The target is a predicted nucleic-acid-binding protein (DUF448 domain) from Campylobacter.

Target sequence: MNKFHKPIRMCVVCKGRFFQKELFKFGSINGEITPNPKNIRSFYICNECINKDKKDLKKPLSRFSKNSVNLKEMLANG

Starting antibody Fv, with VH and VL each numbered sequentially: VH: QVQLVQSGAEVKKPGSSVKVSCKASGGTYNYYLVHWVRQAPGQGLEWMGIISMTSGDTYYNQRFKGRVTITADESTSTAYMELSSLRSEDTAVYYCAREDTGYGAPTAMSVWGQGTLVTVSS VL: DIVMTQTPLSLSVTPGQPASISCRSSQSLLDDTGETFLHWYLQKPGQSPQLLIYEVSNRFSGVPDRFSGSGSGTDFTLKISRVEAEDVGVYYCMQSVDLPVTFGQGTKLEIK

Backbone model:
């Protein structure tokens, strides 16, 4: 077993690579995006992309959500 | 155009340390990673570690057994690599290389410094 | 660590003729986001390495279209359709899907 985990991940919106602790973690269940998922596949979004309007996020997040989302609002409401 | 300019060649004795600087100039942008790679005479490329210029987070190749320390000064756009407990086997050219993290950027080391020769001899 | 194996380790090519370099990895270079982190560099004599191809097949800015990359999973190829004198140097493949980043041994290309 490799003792090294993957500390660098790609932001799914901008495709930039960041240390994982610089990123926000999300998952998707039945087309619904949820922050800090348990027991489901995760994807990551950088701080700059978190602050984009939901119209700018629709295309890059289309494989995870059927509807436009406001990620900043989602994180604030928990 | 981004350029990476490294500090000059060094001659060191075994057991000492060397600190190589890598200053970015020209380009503007904020979110990037700096890799350190070395090349012994007549040999291939060996990856040493990486730093985020914005967070200061690092990851080191375990082959160096804690002898490498990578730091950054974001205010001067300069990264540093320090290699301690030098041995003759550490004689190499040391490169810094930049990986941009913005839209459309290659997920690879697209800009390289000119290299810094470090010679370790008694 | 992911081992990167290049073949051949050296090539001697008549100008104008094609060249092909193989790179094989000990593990898949496909990331769980669907991207493949395999890249090619050229180090000309006396120079720093320079990026040629990133993410398997994308030519970096300024790289002539006689260079192309292909492959998937663990098997990758760099091709030069018509070798020119300026192509002399050592070619490296590199993976960045996992840390530590690792390079192939290099393939030295010479003109005969």
């Amino acid at each position: 077993m490799n003792k090294f985990h993957k500390p660098i991940r790609m932001c799914v919106v901008c495709k930039g690579r960041f240390f994982q602790k610089e990123l926000f973690k999300f998952g998707s269940i039945n087309g619904e995006i949820t922050p800090n998922p348990k027991n489901i596949r995760s994807f990551y979004i950088c701080n700059e992309c978190i602050n984009k309007d939901k119209k700018d996020l629709k295309k890059p997040l289309s494989r995870f959500s059927k509807n436009s989302v406001n990620l900043k609002e989602m994180l604030a409401n928990g | 155009q981004v350029q990476l300019v490294q500090s000059g060649a060094e001659v060191k004795k075994p057991g000492s340390s060397v600190k190589v600087s890598c200053k970015a100039s020209g380009g503007t942008y904020n979110y990037y990673l700096v890799h350190w790679v070395r090349q012994a005479p007549g040999q291939g490329l060996e990856w040493m570690g990486i730093i985020s210029m914005t967070s200061g987070d690092t990851y080191y190749n375990q082959r160096f057994k804690g002898r490498v320390t990578i730091t950054a000064d974001e205010s001067t756009s300069t990264a540093y690599m320090e290699l301690s407990s030098l041995r003759s086997e550490d004689t190499a050219v040391y490169y810094c290389a930049r990986e941009d993290t913005g839209y459309g950027a290659p997920t690879a080391m697209s800009v390289w410094g000119q290299g810094t020769l470090v010679t370790v001899s008694s | 660590d992911i081992v990167m194996t290049q073949t051949p380790l050296s090539l001697s090519v008549t100008p104008g003729q094609p060249a092909s370099i193989s790179c094989r990895s000990s593990q898949s270079l496909l990331d769980d986001t669907g991207e493949t982190f395999l890249h090619w560099y050229l180090q000309k004599p006396g120079q720093s390495p320079q990026l040629l191809i990133y993410e398997v097949s994308n030519r970096f800015s300024g790289v002539p279209d006689r260079f192309s990359g292909s492959g998937s999973g663990t098997d990758f190829t760099l091709k030069i359709s018509r070798v020119e004198a300026e192509d002399v140097g050592v070619y490296y493949c590199m993976q960045s899907v996992d840390l530590p980043v690792t390079f192939g041994q290099g393939t030295k290309l010479e003109i005969k």

All structures and effects on binding described here come from computation, and none has been measured by experiment.

## Trial 1

The first variant is VH p.Leu33Val/p.Asp57Met. Both original residues rest against target Phe19, and VH Asp57 also forms a salt bridge with target Lys21. In this binder, the pair is predicted to reduce binding sharply, so the starting design remains the running best.

The variant cannot be placed reliably on the target. A shorter side chain beside target Phe19 and a missing charge beside Lys21 are both plausible costs.

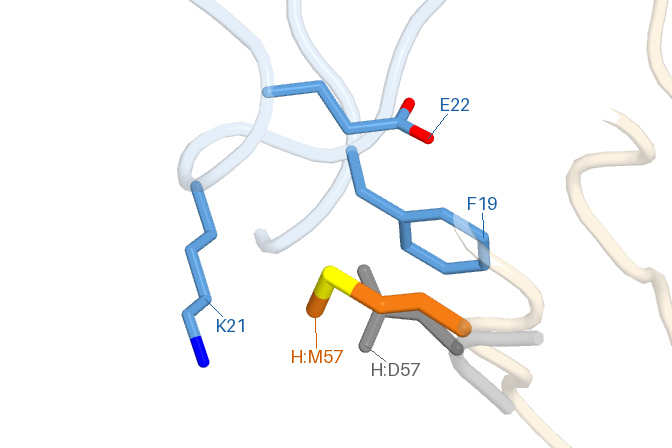
VH p.Asp57Met is shown with the old side chain in gray, the new one in orange, and target Phe19, Lys21 and Glu22 in blue. Here and below, any dashes link polar atoms that lie close in one sampled model; some don't hold up in repeat predictions, and the text doesn't count them.

## Trial 2

VH p.Tyr59Met/p.Tyr103Leu replaces two aromatic residues: Tyr59 in CDR-H2 lies against target Pro7, and Tyr103 in CDR-H3 against target Cys14. By prediction, this variant may well bind the target less tightly than the running best.

Its binding geometry is uncertain. Methionine and leucine are hydrophobic but lack tyrosine's flat ring and hydroxyl, which may matter at either site.

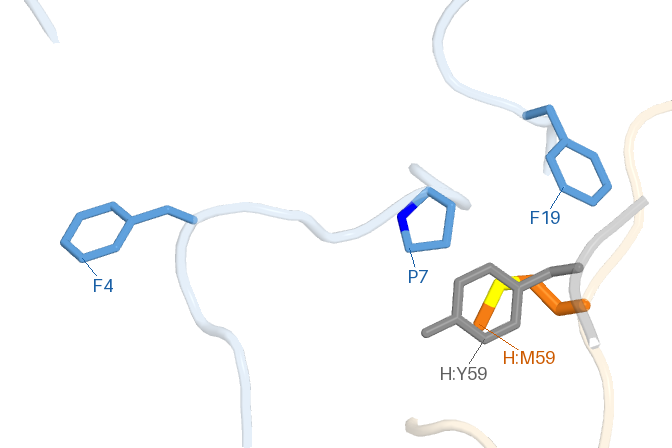
VH p.Tyr59Met is shown with target Phe4, Pro7 and Phe19.

## Trial 3

The mutations are VH p.Ser52Glu/VL p.Asp32Ser. VH Ser52 touches target Phe19 and hydrogen-bonds to target Glu22, while VL Asp32 pairs with target Arg9. After the change, predicted binding deteriorates greatly.

No dependable structure emerges. Glutamate probably brings unwelcome bulk and negative charge near target Glu22, and serine cannot supply the VL salt bridge.

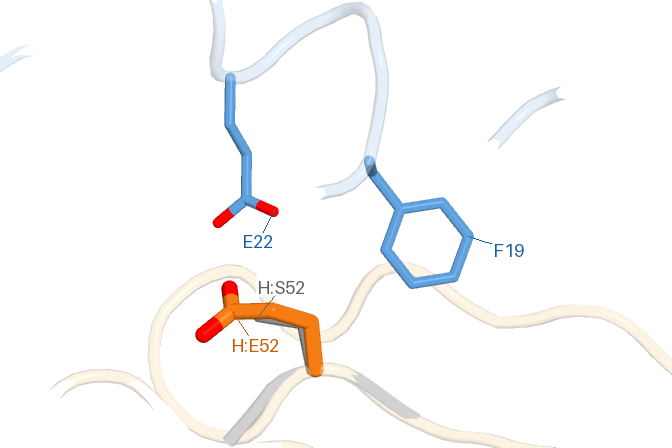
VH p.Ser52Glu is overlaid on the earlier design's pose, with target Phe19 and Glu22.

## Trial 4

VH p.Asp57Glu/p.Thr101Gln lengthens two side chains. VH Asp57 contacts target Phe19 and Lys21, and VH Thr101 lies along target Gly16, Arg17 and Phe18. Judged against the running best, the variant's modelled hold on the target is firmer, and both mutations are carried forward.

VH Glu57 keeps the packing and the salt bridge to target Lys21. VH Gln101 still touches target Phe18 and now hydrogen-bonds to the backbone of Arg17, although VH Tyr31 loses its contact with Phe18. An amide reaching the backbone of this target strand may explain the gain, but neither mutation is tested alone.

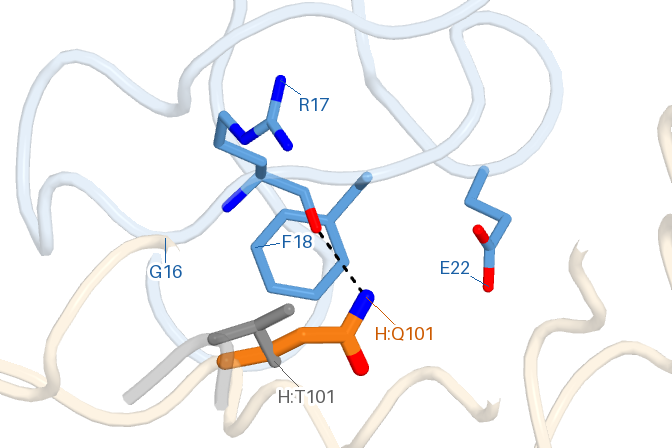
VH p.Thr101Gln is shown with target Gly16, Arg17, Phe18 and Glu22.

## Trial 5

VH p.Leu33Trp/p.Thr58Leu enlarges two residues with little direct contact. VH Leu33 grazes target Arg17 and Phe19, and VH Thr58 just reaches Phe19. The variant's predicted grip is much looser than before.

Its contacts cannot be assigned with confidence. A light contact need not mean spare room, and tryptophan may be too large here, though the leucine could also contribute.

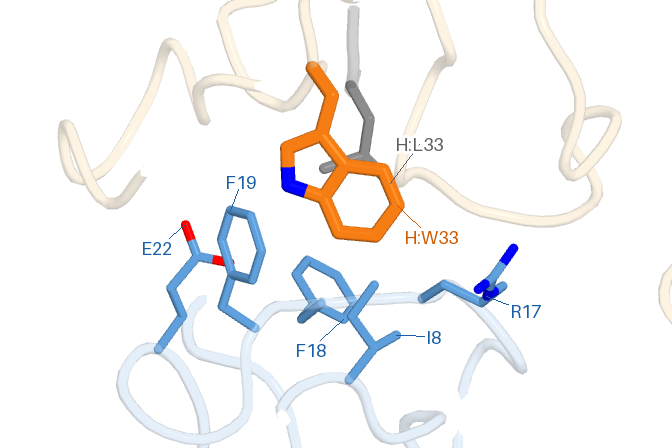
VH p.Leu33Trp is shown with target Ile8, Arg17, Phe18, Phe19 and Glu22.

## Trial 6

In VH p.Thr58Met/p.Gln101Tyr, the outgoing threonine skims target Phe19, while the glutamine bonds to the backbone of target Arg17 and touches Phe18. In this binder, the pair greatly reduces computed binding.

VH Met58 stays peripheral. VH Tyr101 lies against target Cys14, Gly16 and Phe18 and hydrogen-bonds to Glu48, but the Arg17 backbone bond is gone. Other contacts come and go, with VH Tyr59 leaving target Phe19 and VL Thr33 leaving target Met10. The losses may outweigh the gains, although the contacts do not explain so large a drop.

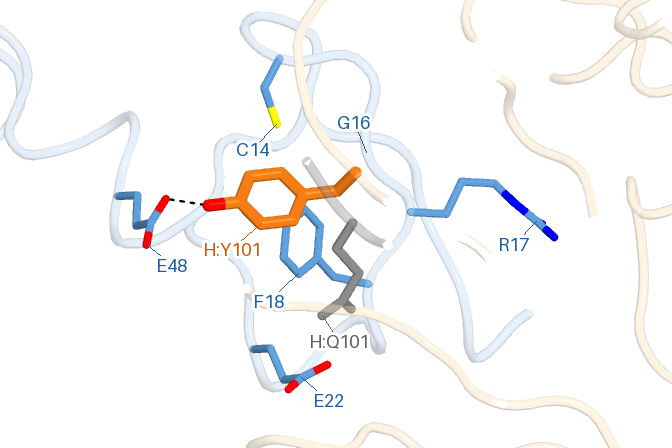
VH p.Gln101Tyr is shown with target Cys14, Gly16, Arg17, Phe18 and Glu48.

## Trial 7

VH p.Ser52Thr/p.Tyr59Val alters two neighbours of target Phe19. The serine also hydrogen-bonds to target Glu22, and the tyrosine covers target Pro7. This variant is expected to bind far less tightly than the running best.

The model settles on no clear arrangement. Threonine keeps a hydroxyl, but its extra methyl may crowd the site, and valine is probably too short to span target Pro7 and Phe19.

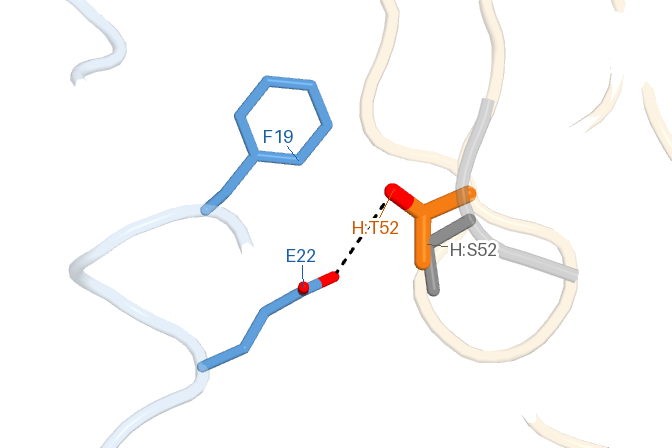
VH p.Ser52Thr is shown with target Phe19 and Glu22.

## Trial 8

VH p.Ser52Gln/p.Ser55Asp replaces two serines that hydrogen-bond to target Glu22, with VH Ser52 also touching target Phe19. Modelled binding deteriorates severely after these mutations.

There is no trustworthy placement to inspect. Small hydroxyl donors suit a nearby carboxylate, whereas aspartate would likely repel it and glutamine may not fit.

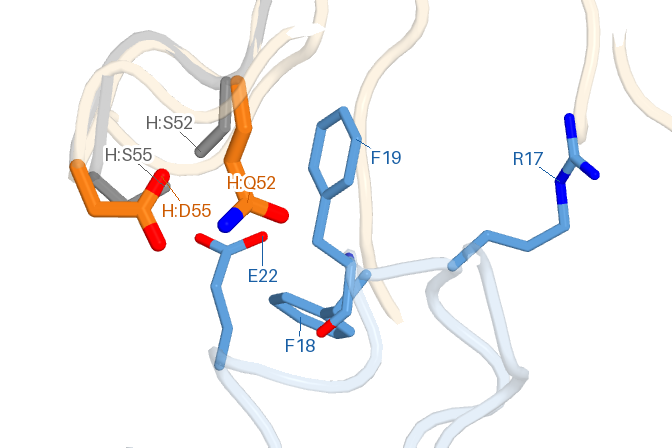
VH p.Ser52Gln/p.Ser55Asp is overlaid on the earlier design's pose, with target Arg17, Phe18, Phe19 and Glu22.

## Trial 9

VH p.Glu99Gln/VL p.Asp98Thr neutralizes two acids. VH Glu99 forms a salt bridge with target Arg17, while VL Asp98 has no consistent partner on the target. Against the running best, the variant's predicted hold is far looser.

The new contacts are unresolved. Glutamine keeps roughly the shape of glutamate without its charge, so losing the salt bridge is the likeliest cause, though an indirect VL effect remains possible.

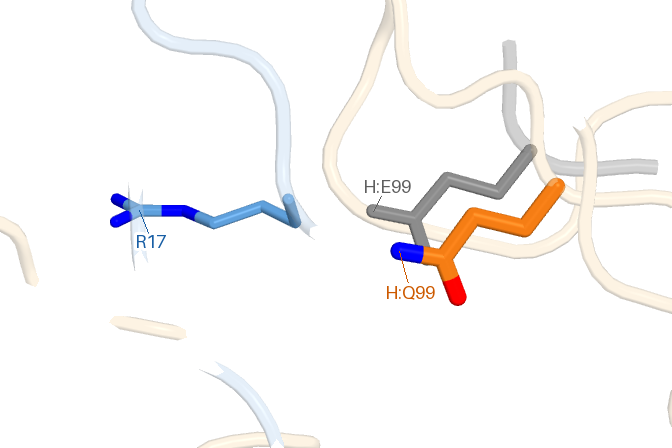
VH p.Glu99Gln is shown with target Arg17.

## Trial 10

The mutations are VH p.Glu57Tyr/VL p.Ser96Leu. VH Glu57 touches target Phe19 and pairs with Lys21, and VL Ser96 hydrogen-bonds to target Arg17 through both its backbone and its side chain. The variant's computed grip is about as tight as before, and the running best is unchanged.

VH Tyr57 lies against target Phe19, Lys21 and Glu22. VL Leu96 keeps the backbone bond and rests against target Arg17. At both sites, added packing may offset a lost polar interaction, or the two mutations may have opposing effects.

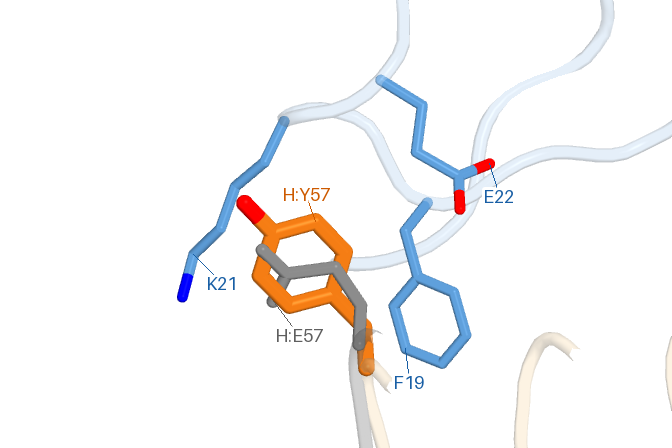
VH p.Glu57Tyr is shown with target Phe19, Lys21 and Glu22.

## Trial 11

VH p.Tyr31Arg/VL p.Phe37Leu changes the first CDR of each chain. VH Tyr31 currently sits against target Glu48, and VL Phe37 against target Met10 and Arg17. In this binder, the pair boosts predicted binding, and the variant becomes the running best.

VH Arg31 forms a salt bridge with target Glu48 and touches Phe18, while VL Leu37 retains only the contact with target Met10. VH Tyr103 gains a backbone-to-backbone hydrogen bond with target Cys14, plus packing and a hydrogen bond with Glu48. Arginine's long stem and positive tip seem well matched to a ring beside an acid, but the credit belongs to the pair.

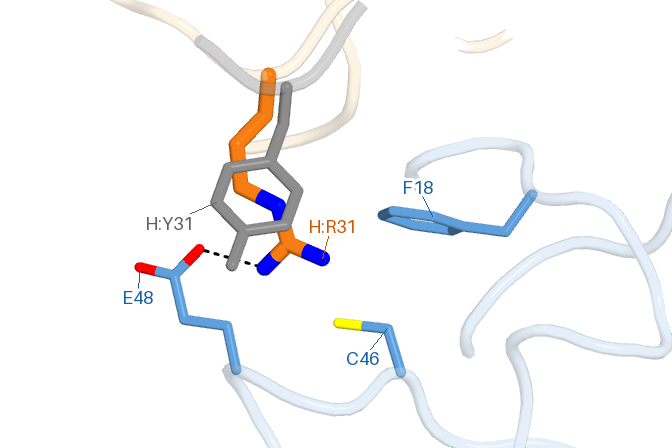
VH p.Tyr31Arg is shown with target Phe18, Cys46 and Glu48.

## Trial 12

In VH p.Ile50Tyr/p.Ser52Asp, the original isoleucine only brushes target Ile8 and Phe19, and the serine sits against Phe19. The prediction is that this variant binds much less tightly than the running best.

No convincing complex is obtained. Tyrosine may crowd target Phe19, and aspartate may repel target Glu22. Threonine, glutamine, glutamate and aspartate at VH 52 all accompany large losses, suggesting a tight space, although each comes with a second mutation.

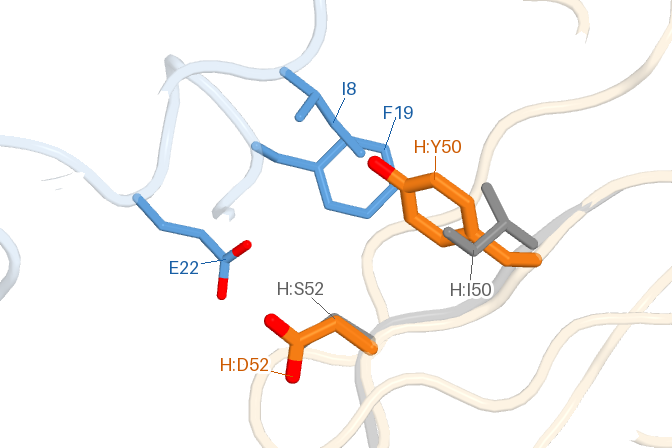
VH p.Ile50Tyr/p.Ser52Asp is overlaid on the earlier design's pose, with target Ile8, Phe19 and Glu22.

## Trial 13

The mutations are VH p.Gln101Ile/VL p.Asp31Tyr. VH Gln101 engages the backbone of target Arg17 and touches Phe18, while VL Asp31 hardly reaches target Met10. After the change, computed binding deteriorates.

VH Ile101 contacts target Gly16 and Phe18, but its side chain cannot hydrogen-bond. VL Tyr31 rests on target Met10 and bonds to its backbone. Meanwhile, VL Asp32 loses its salt bridge with target Arg9, and VH Tyr103 its packing against target Cys14. As in trial 6, losing glutamine's bond may matter, along with these secondary changes.

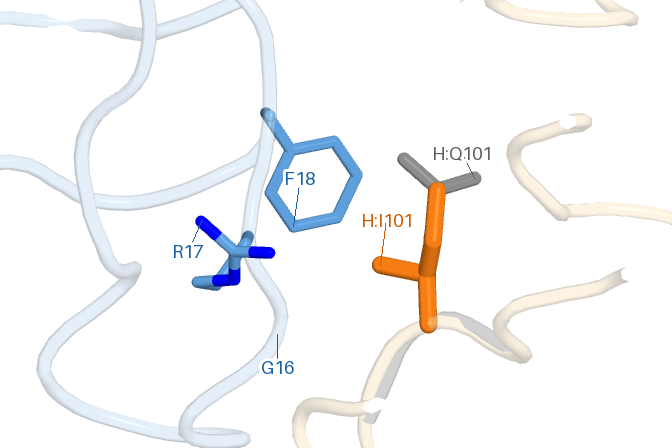
VH p.Gln101Ile is shown with target Gly16, Arg17 and Phe18.

## Trial 14

VH p.Glu57Met/p.Thr107Trp replaces the acid beside target Phe19 and Lys21 and a threonine touching target Arg17. The variant's modelled grip is looser than before.

VH Met57 preserves the packing without the salt bridge. VH Trp107 contacts target Met10 and Lys15 instead of Arg17, hydrogen-bonding to the Lys15 backbone, while VH Tyr103 loses its backbone bond with target Cys14. The indole's new contacts apparently fail to repay these losses.

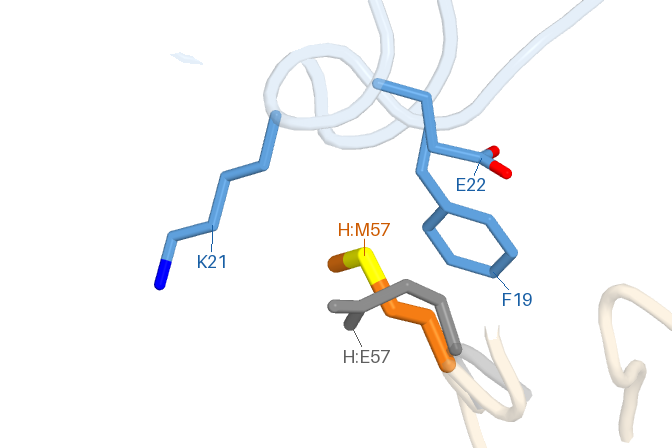
VH p.Glu57Met is shown with target Phe19, Lys21 and Glu22.

## Trial 15

VH p.Glu57Gln/VL p.Leu99Ile keeps both side chains about the same size. VH Glu57 touches target Phe19 and pairs with Lys21, and VL Leu99 covers target Pro7 and Ile8. Judged against the running best, the predicted hold is looser.

VH Gln57 retains only target Phe19, and VL Ile99 only target Ile8. VH Ile50 gains contact with Ile8, but VH Tyr103 loses its backbone bond to target Cys14 and its contacts with Glu48. Unlike tyrosine in trial 10, glutamine gives up the salt bridge without adding packing, which may account for part of the decline.

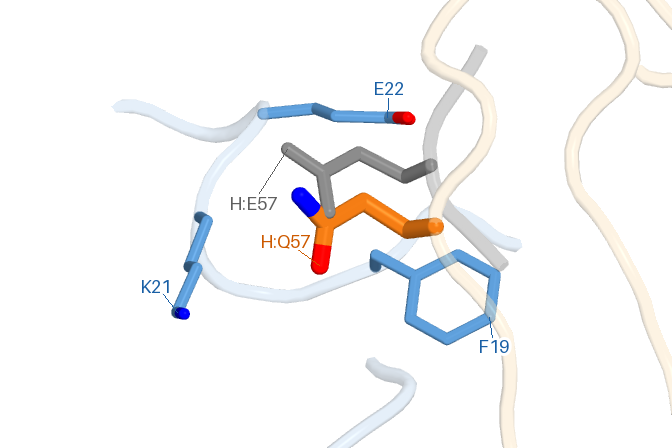
VH p.Glu57Gln is shown with target Phe19, Lys21 and Glu22.

## Trial 16

VH p.Thr58Asn/p.Glu99Gln changes a threonine at the fringe of target Phe19 and the glutamate paired with target Arg17. In this binder, the mutations are predicted to reduce binding greatly.

The binder shifts on the target, with VH Asn58 still peripheral and VH Gln99 scarcely reaching Arg17. VL Asp31 now pairs with that arginine and VH Leu33 meets target Phe19, but the VH Glu57 salt bridge and the VH Tyr103 hydrogen bonds disappear. Together with trial 9, this suggests that the charge at VH 99 anchors the interface.

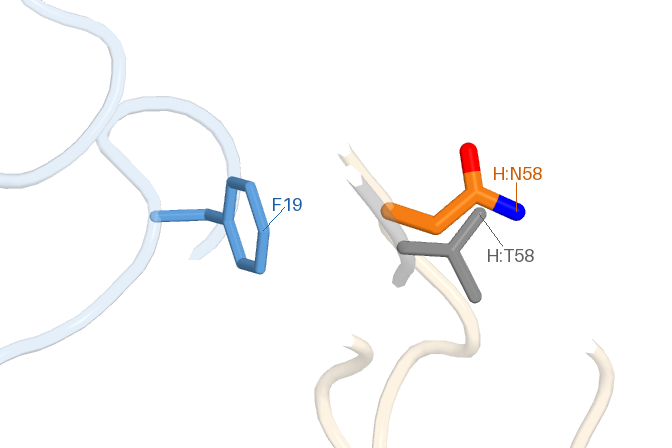
VH p.Thr58Asn is shown with target Phe19.

## The resulting design

The best design overall comes from trial 11 and carries VH p.Tyr31Arg/p.Asp57Glu/p.Thr101Gln with VL p.Phe37Leu. It ranks far above the start in predicted binding, and its interface is modelled with moderate confidence.

Final sequence: VH: QVQLVQSGAEVKKPGSSVKVSCKASGGTYNRYLVHWVRQAPGQGLEWMGIISMTSGETYYNQRFKGRVTITADESTSTAYMELSSLRSEDTAVYYCAREDQGYGAPTAMSVWGQGTLVTVSS VL: DIVMTQTPLSLSVTPGQPASISCRSSQSLLDDTGETLLHWYLQKPGQSPQLLIYEVSNRFSGVPDRFSGSGSGTDFTLKISRVEAEDVGVYYCMQSVDLPVTFGQGTKLEIK

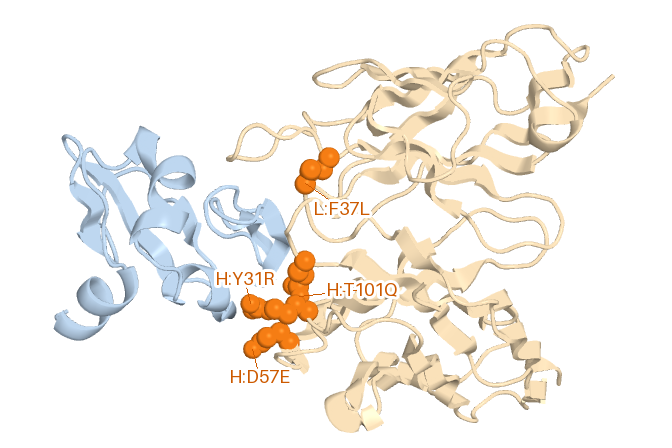
The whole final complex is shown with the target in pale blue, the binder in pale orange, and side chains that differ from the start as orange spheres.

The predictions favor a binder that follows the target strand from Lys15 to Phe19 and complements the surrounding charges, though paired mutations make each preference an inference. The strongest case is for glutamate at VH 99 facing target Arg17. Other acids pair VH Glu57 with target Lys21, VL Asp32 with target Arg9, and VL Glu35 with target Lys15. Tyrosine at VH 57 appears tolerable alongside VL Leu96.

Around target Phe18, Cys14 and Glu48, the favored set is arginine at VH 31, a backbone-bonding glutamine at VH 101 and tyrosine at VH 103. Small serines at VH 52 and 55 suit target Phe19 and Glu22. Hydrophobic cover comes from VH Tyr59 on target Pro7 and Phe19, VL Leu99 on target Pro7 and Ile8, and VL Leu37 on target Met10.

The predictions argue against neutralizing VH 99, placing acids at VH 52 or 55, adding bulk at VH 33, 50 or 52, removing the ring at VH 59, or trading the backbone hydrogen bond at VH 101 for hydrophobic packing.